Scientist: The target is the bacterial CRISPR-associated protein Cas2: MAVYCISYDLKSDEYKNLIEAIKAYGLWWHQSESTWFIETTQTAKQILENLKVFLKSGDKLIIIQVKQHWCALGHTEKEYDWMKSRKF

The starting binder is this nanobody: EVQLVESGGGVVQPGGSLRLSCAASGFTFSRYHLYWYRQAAGIERELIAAISRRGITLYVDSVKGRFTISRDNSENTMYLQMNSLRAEDTGLYYCARARHSDDDDDEYHVGLLSWGQGTLVTVSS

The predicted pose of the binder on its target:
């Protein structure tokens, strides 16, 4: 299992399919408007191949594997518990 | 109460096929994303396929091209068609639902799952 940060910048407001594809991983945290965390057995490249079909010309997407040493501020207890429950 | 009941597991030869069903009750089925997870002995439960409320599908590489997830909202049932089965496909297969629908605020912040009881698939070699 690994944890990934997913961040995107879309040229259009047509992001519903991308969001549904991210949610299809099942274990996710929508940390902010365009930033998500997921836990999966896939590699960053496999995640990119799955998600890129929902992007258009000029859209941006980055996927970064996250290590267990993280800090955060301003989130709910449920959000912190989600992240604390991940297997890095 | 929310119930997810898997069925269709059994013993099959390598190369064979099985169709799993997940019968759902106690919630508005069409509003939820749905998942198949698999757990082999000594291994953590892993996502193998997902289908969103609007029909977007996702598969892990080990099953892509061999398994097909589908849903029938009129029958409140999700399916997993498994073809070209291999010994490594042996395990407990769970259906799961997103804990909240897209209409709930918690669903927008964190994704958690509600689980069925599991159905056993054994691919004998």
């Amino acid at each position: 299992m690994a944890v990934y940060c997913i961040s995107y910048d879309l040229k259009s407001d047509e992001y519903k399919n991308l969001i549904e594809a991210i949610k299809a991983y099942g274990l996710w945290w929508h940390q902010s408007e365009s930033t998500w965390f997921i836990e999966t057995t896939q590699t960053a490249k496999q995640i990119l191949e799955n998600l890129k079909v929902f992007l258009k010309s000029g859209d941006k997407l980055i996927i970064i594997q996250v290590k267990q040493h993280w800090c955060a501020l301003g989130h709910t207890e449920k959000e912190y518990d989600w992240m604390k429950s991940r297997k890095f | 109460e929310v119930q997810l009941v898997e069925s269709g597991g059994g013993v099959v030869q390598p190369g064979g096929s099985l169709r799993l069903s997940c019968a759902a009750s106690g919630f508005t089925f069409s509003r939820y994303h749905l998942y198949w997870y698999r757990q082999a002995a000594g291994i953590e439960r892993e996502l193998i396929a997902a289908i969103s409320r609007r029909g977007i599908t996702l598969y892990v590489d080990s099953v892509k091209g061999r398994f097909t997830i589908s849903r029938d909202n009129s029958e409140n049932t999700m399916y997993l068609q498994m073809n070209s089965l291999r010994a490594e496909d042996t395990g407990l297969y769970y259906c799961a639902r997103a804990r909240h629908s897209d209409d709930d605020d918690d669903e927008y912040h964190v994704g958690l799952l509600s689980w069925g009881q599991g159905t056993l698939v054994t691919v004998s070699s």

Where do they meet?

Colleague: Every structure and binding change here comes from computation, with nothing measured. Numbering runs sequentially along each chain, not by an antibody scheme. The binder's CDR1 and CDR2 cover a target helix bearing E20, K23 and A24, while CDR3 pairs its backbone with a target strand at W28 and H30. Each mutant is compared with the parent, the best design so far.

Scientist: Does S52->N/L113->P make it a weaker binder?

Colleague: Yes, it is predicted to be much weaker. Binder S52 hydrogen-bonds to target E20, and binder L113 rests against target G26. The mutant cannot be placed reliably. Asparagine may fit poorly or proline may distort CDR3, but neither is tested alone.

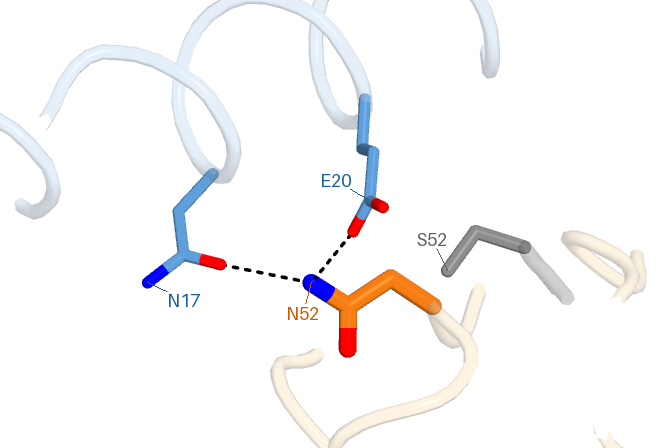
S52->N near target N17 and E20, with the old side chain gray, the new one orange and target residues blue. Only one of the repeated predictions is pictured each time, with dashes for its possible hydrogen bonds; the discussion ignores those that don't recur across predictions.

Scientist: Does L58->G/G111->E improve complementarity?

Colleague: No, modelled binding worsens sharply, with no dependable pose. Binder L58 covers target A24 and Y25, and the backbone of binder G111 hydrogen-bonds to target W28 and W82. The pair probably removes useful packing while crowding a close backbone approach.

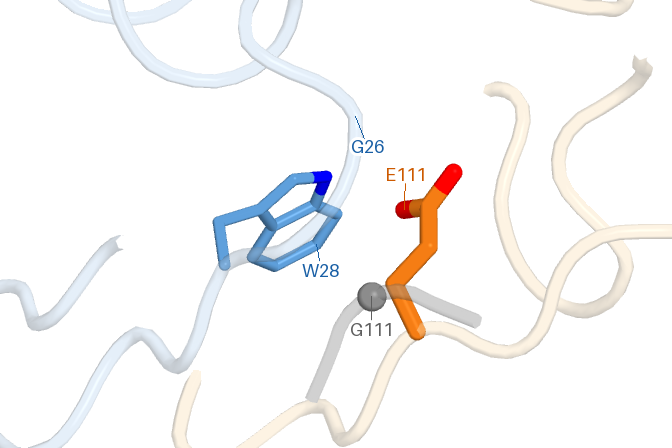
G111->E near target G26 and W28.

Scientist: Could E107->R/L112->K weaken the interaction?

Colleague: Yes, a severe weakening is predicted. Binder E107 has no lasting target contact, and binder L112 only grazes target G26 and W82. The added positive charge might disturb the loop, but those sparse contacts don't explain why the pose becomes uncertain.

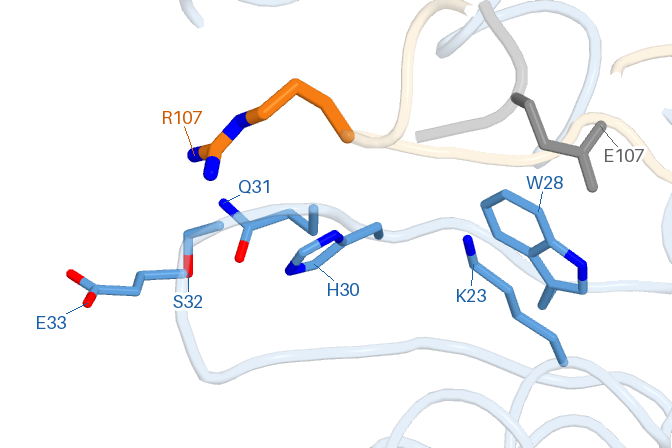
E107->R overlaid on the parent's pose, near target H30, S32 and E33.

Scientist: What's the likely effect of E107->I alone?

Colleague: A large loss in computed binding, again without a reliable pose. A charged side chain becomes branched and hydrophobic, but the glutamate has no regular partner on Cas2, so the cause is unclear.

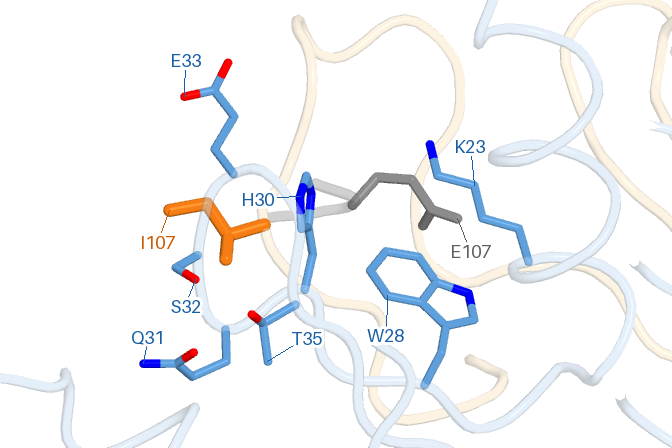
E107->I overlaid on the parent's pose, near target H30, Q31 and S32.

Scientist: How does I56->F/E107->L affect recognition of Cas2?

Colleague: Predicted recognition improves, and this becomes the parent. In CDR2, I56 touches target N17, E20 and F54; phenylalanine gives up N17 but adds target A21 and A24. Its broad ring plausibly suits the surface formed by those small alanines and their aromatic neighbour. Binder L107 makes no persistent contact, though binder Y108 now reaches target K78.

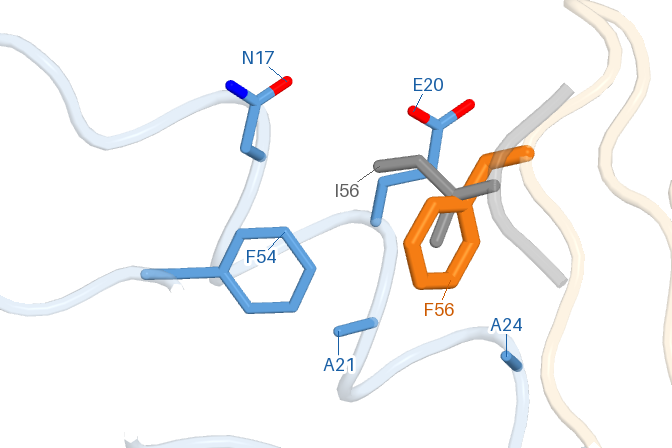
I56->F among target N17, E20, A21, A24 and F54.

Scientist: After D105->E/V110->R, does it bind more or less avidly?

Colleague: Far less avidly, by prediction. Binder D105 forms a salt bridge with target K23, whereas glutamate offers only a backbone hydrogen bond. Binder V110 nestles against target W29, E79 and W82, whereas arginine merely brushes target G26, L27 and W82. The nanobody shifts, and despite some new contacts, its Y35 and L47 lose contacts with the target helix.

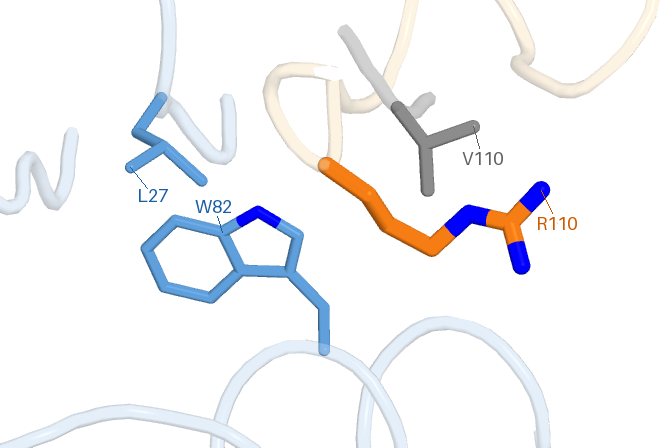
V110->R near target L27 and W82, with the parent overlaid on the new pose.

Scientist: Is F56->K/L112->Q a weaker binder?

Colleague: Yes, far weaker in the model, with no settled pose. Binder F56 lies on the target's alanine patch, and binder L112 now leans on target W82. Both replacements put polar groups against hydrophobic surfaces, a plausible cost at either site.

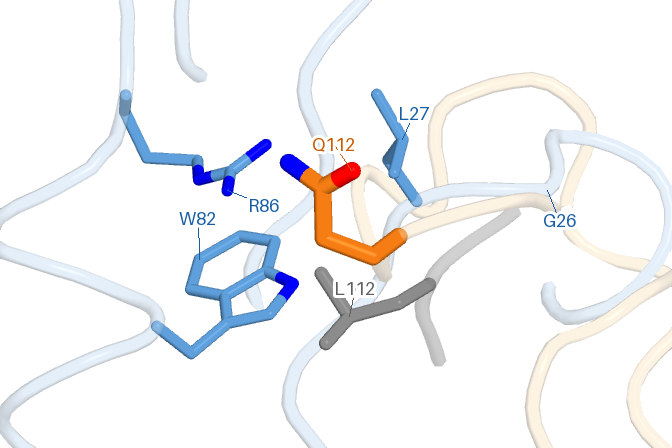
L112->Q overlaid on the parent's pose, near target G26, L27, W82 and R86.

Scientist: Does the reversal F56->I improve the fit?

Colleague: No, predicted binding falls steeply and the placement becomes doubtful. Because binder L107 stays, this isolates the phenylalanine's value in this parent. Its reach across target A21 and A24 may be what isoleucine lacks.

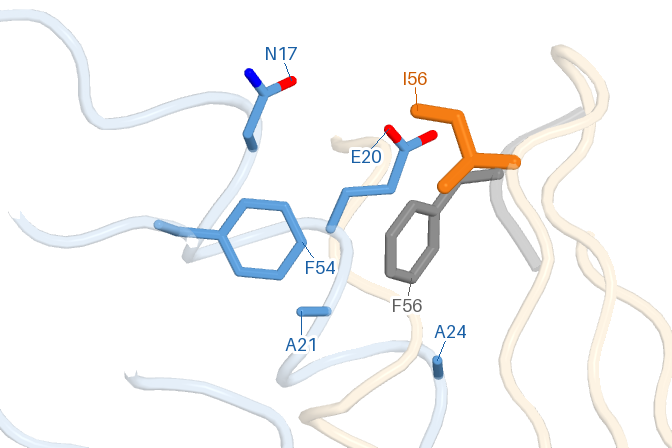
F56->I overlaid on the parent's pose, near target E20, A21, A24 and F54.

Scientist: Could V110->R by itself weaken the interaction?

Colleague: Yes, it is expected to weaken it greatly, even with binder D105 intact. No trustworthy pose emerges. Compact valine fits against target W29 and W82, where a long, charged arginine probably cannot, despite the nearby target E79.

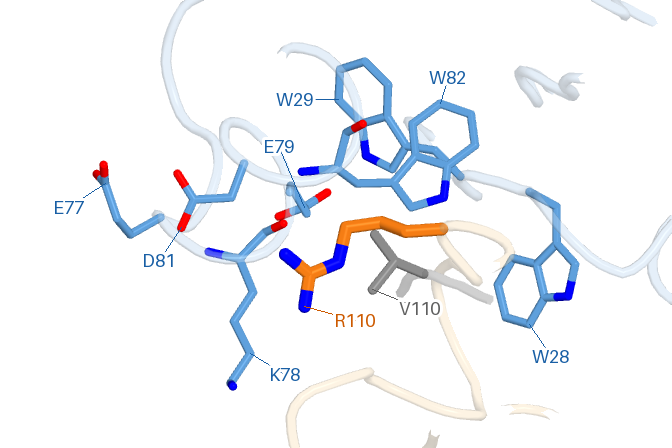
V110->R overlaid on the parent's pose, near target W29, E79 and W82.

Scientist: What should we expect from G111->W?

Colleague: A large predicted loss, with no clear binding arrangement. Lacking a side chain, glycine can bring the binder's backbone close to target W28 and W82. A bulky indole would probably obstruct those hydrogen bonds.

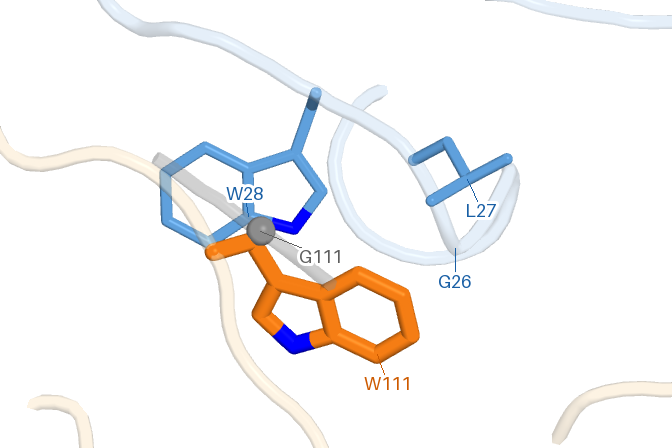
G111->W near target G26, L27 and W28.

Scientist: Can you help me understand how Y108->E affects recognition?

Colleague: Modelled recognition suffers badly, and the pose is unresolved. In CDR3, Y108 lies against target K78. Glutamate could in principle pair with that lysine, so the result suggests that the ring's packing, or its influence on the loop, matters more.

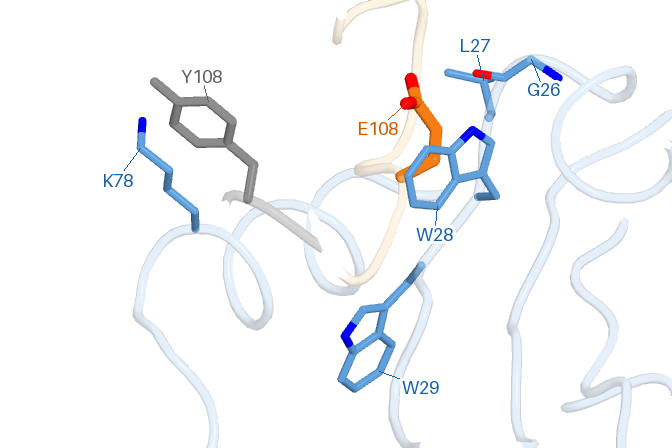
Y108->E overlaid on the parent's pose, near target W28, W29 and K78.

Scientist: With R99->E/H109->T, is binding tighter or looser?

Colleague: Tighter, by prediction, and both replacements join the parent. Binder T109 keeps the histidine's backbone hydrogen bond to target H30 but sits against target W28 instead of E79. Binder D106 also takes over from D105 in the salt bridge to target K23. Binder position 99 has no stable target contact before or after, though it could influence the loop, so the credit can't be divided.

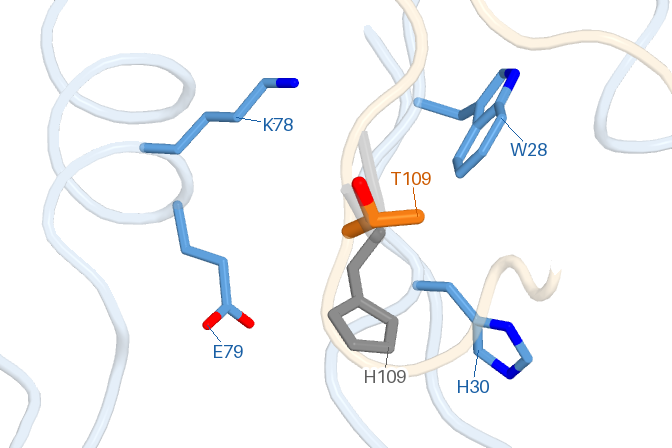
H109->T near target W28, H30, K78 and E79.

Scientist: Does V110->R make this new parent a weaker binder?

Colleague: Yes, computed binding is much weaker, with no credible pose. Valine here contacts target W29, K78, E79 and W82, and the changes elsewhere in CDR3 apparently make arginine no easier to accommodate.

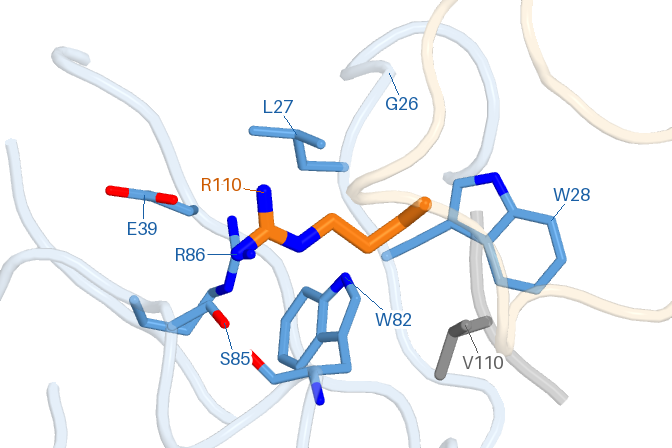
V110->R overlaid on the parent's pose, near target W28, W82 and R86.

Scientist: Does V110->L/G111->D give better complementarity?

Colleague: No, predicted binding is far worse, and the mutant has no definite placement. Leucine enlarges the side chain facing target W29 and W82, while aspartate adds bulk and charge at the backbone pairing with target W28. The other glycine replacements make aspartate a suspect, but leucine may contribute.

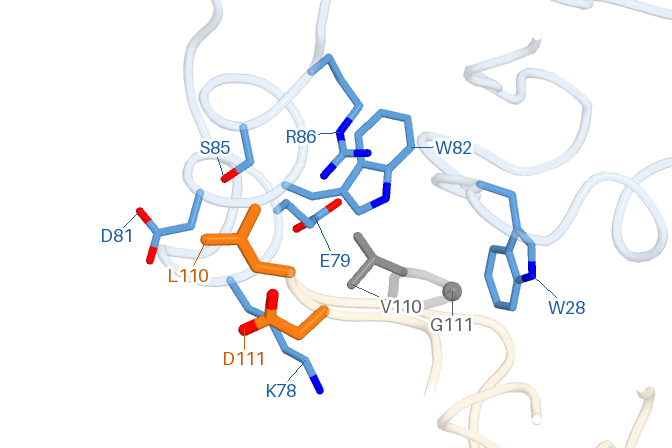
V110->L/G111->D overlaid on the parent's pose, near target W28, E79 and W82.

Scientist: Might L107->D/T109->H weaken the interaction?

Colleague: Yes, it is predicted to. In this parent, binder L107 lies against target H30 and S32, contacts that aspartate doesn't hold. Histidine keeps the backbone bond but trades target W28 for E79, and binder D106 loses its hold on target K23 and W28. The loop seems less well seated.

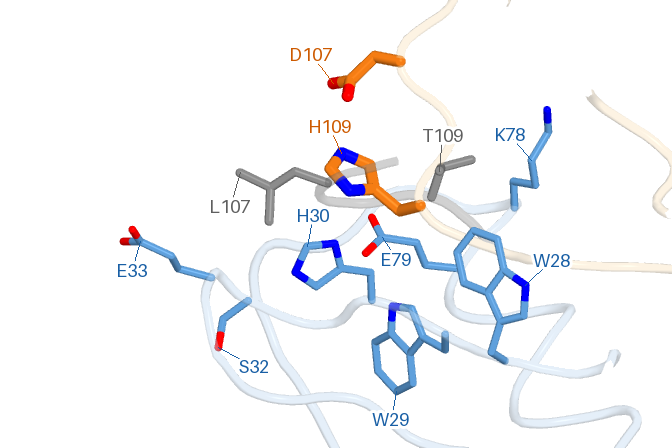
L107->D/T109->H near target W28, H30, S32 and E79.

Scientist: What's the likely effect of H33->F?

Colleague: A gain in predicted binding, so it is carried forward. In CDR1, H33 touches only target K23, while phenylalanine spans target E20, K23 and A24. The less polar ring probably covers that helix face better. The binder's framework adjusts too: Y37 and E44 gain hydrogen bonds to the backbones of target Y25 and M1, while binder D61 loses one to target Q46.

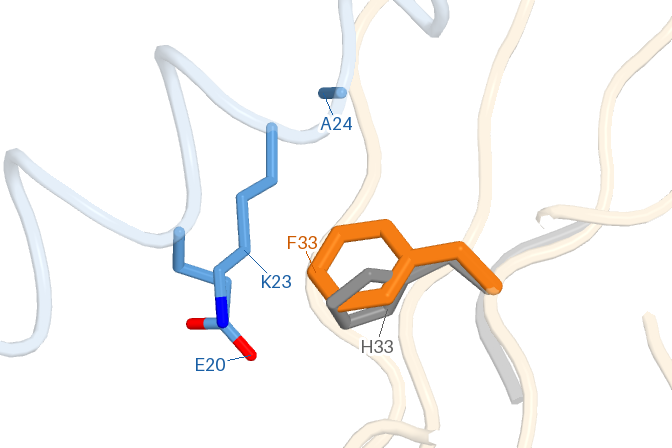
H33->F near target E20, K23 and A24.

Scientist: What does L107->Q/T109->S do to recognition?

Colleague: Recognition suffers in the model. Glutamine gives up leucine's contacts with target H30 and S32. Serine preserves the backbone bond to target H30 but no longer touches target W28, perhaps for want of threonine's methyl group. Either loss could matter.

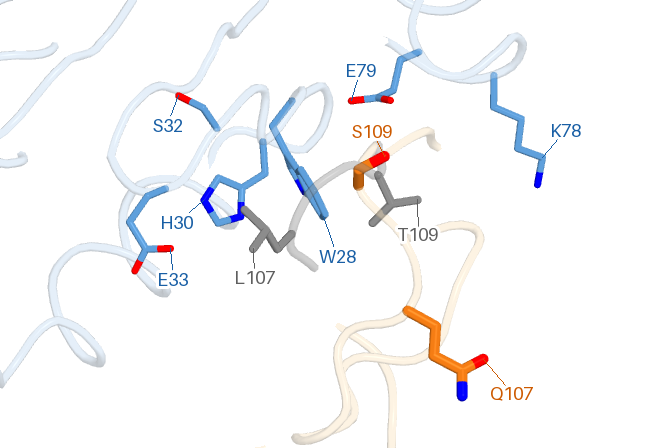
L107->Q/T109->S near target W28, H30 and S32.

Scientist: After H100->Y/L107->R, does it bind more or less avidly?

Colleague: Less avidly, the prediction says. In CDR3, tyrosine retains histidine's contact with target W28, adds a hydrogen bond to it and reaches target K23. Arginine stays on target H30 and exchanges target S32 for a salt bridge to target E33, while binder D106 loses target W36. With such gains, the contacts don't readily explain the decline.

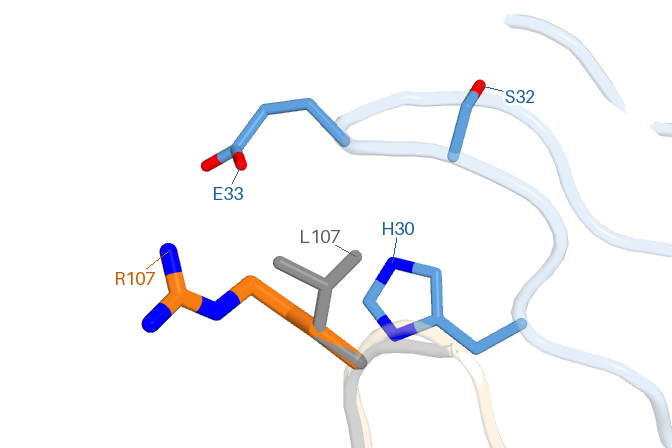
L107->R near target H30, S32 and E33.

Scientist: Which design comes out best overall?

Colleague: The one carrying H33->F/I56->F/R99->E/E107->L/H109->T, which has a confidently modelled interface and is predicted to bind far better than the start: EVQLVESGGGVVQPGGSLRLSCAASGFTFSRYFLYWYRQAAGIERELIAAISRRGFTLYVDSVKGRFTISRDNSENTMYLQMNSLRAEDTGLYYCARAEHSDDDDDLYTVGLLSWGQGTLVTVSS

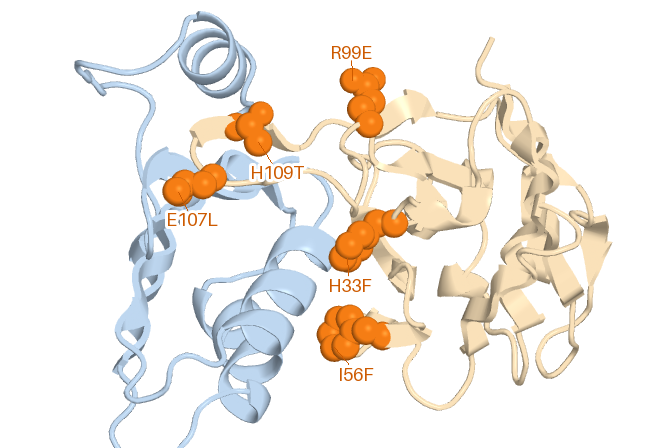
The final complex, with Cas2 pale blue, the binder pale orange and side chains that differ from the start as orange spheres.

Scientist: So what does this target want from a binder?

Colleague: Against the target helix, the predictions favor aromatic, hydrophobic side chains at binder positions 33 and 56, each supported by a single replacement. Beside them, binder S52 and R54 provide polar partners for target E20.

Along the target strand, they favor a CDR3 that pairs closely through its backbone, with compact V110 and side-chain-free G111 beside the target's tryptophans and an aromatic Y108. Binder D102 and D106 complement target K23. Binder L107 and T109 add packing, though their support comes from paired replacements, and a hydrophobic residue at 107 doesn't help by itself in the starting design.

They argue against arginine at binder position 110, added bulk at 111 and glutamate at 108, and against trading hydrophobic packing for polar groups, even where a new salt bridge looks available.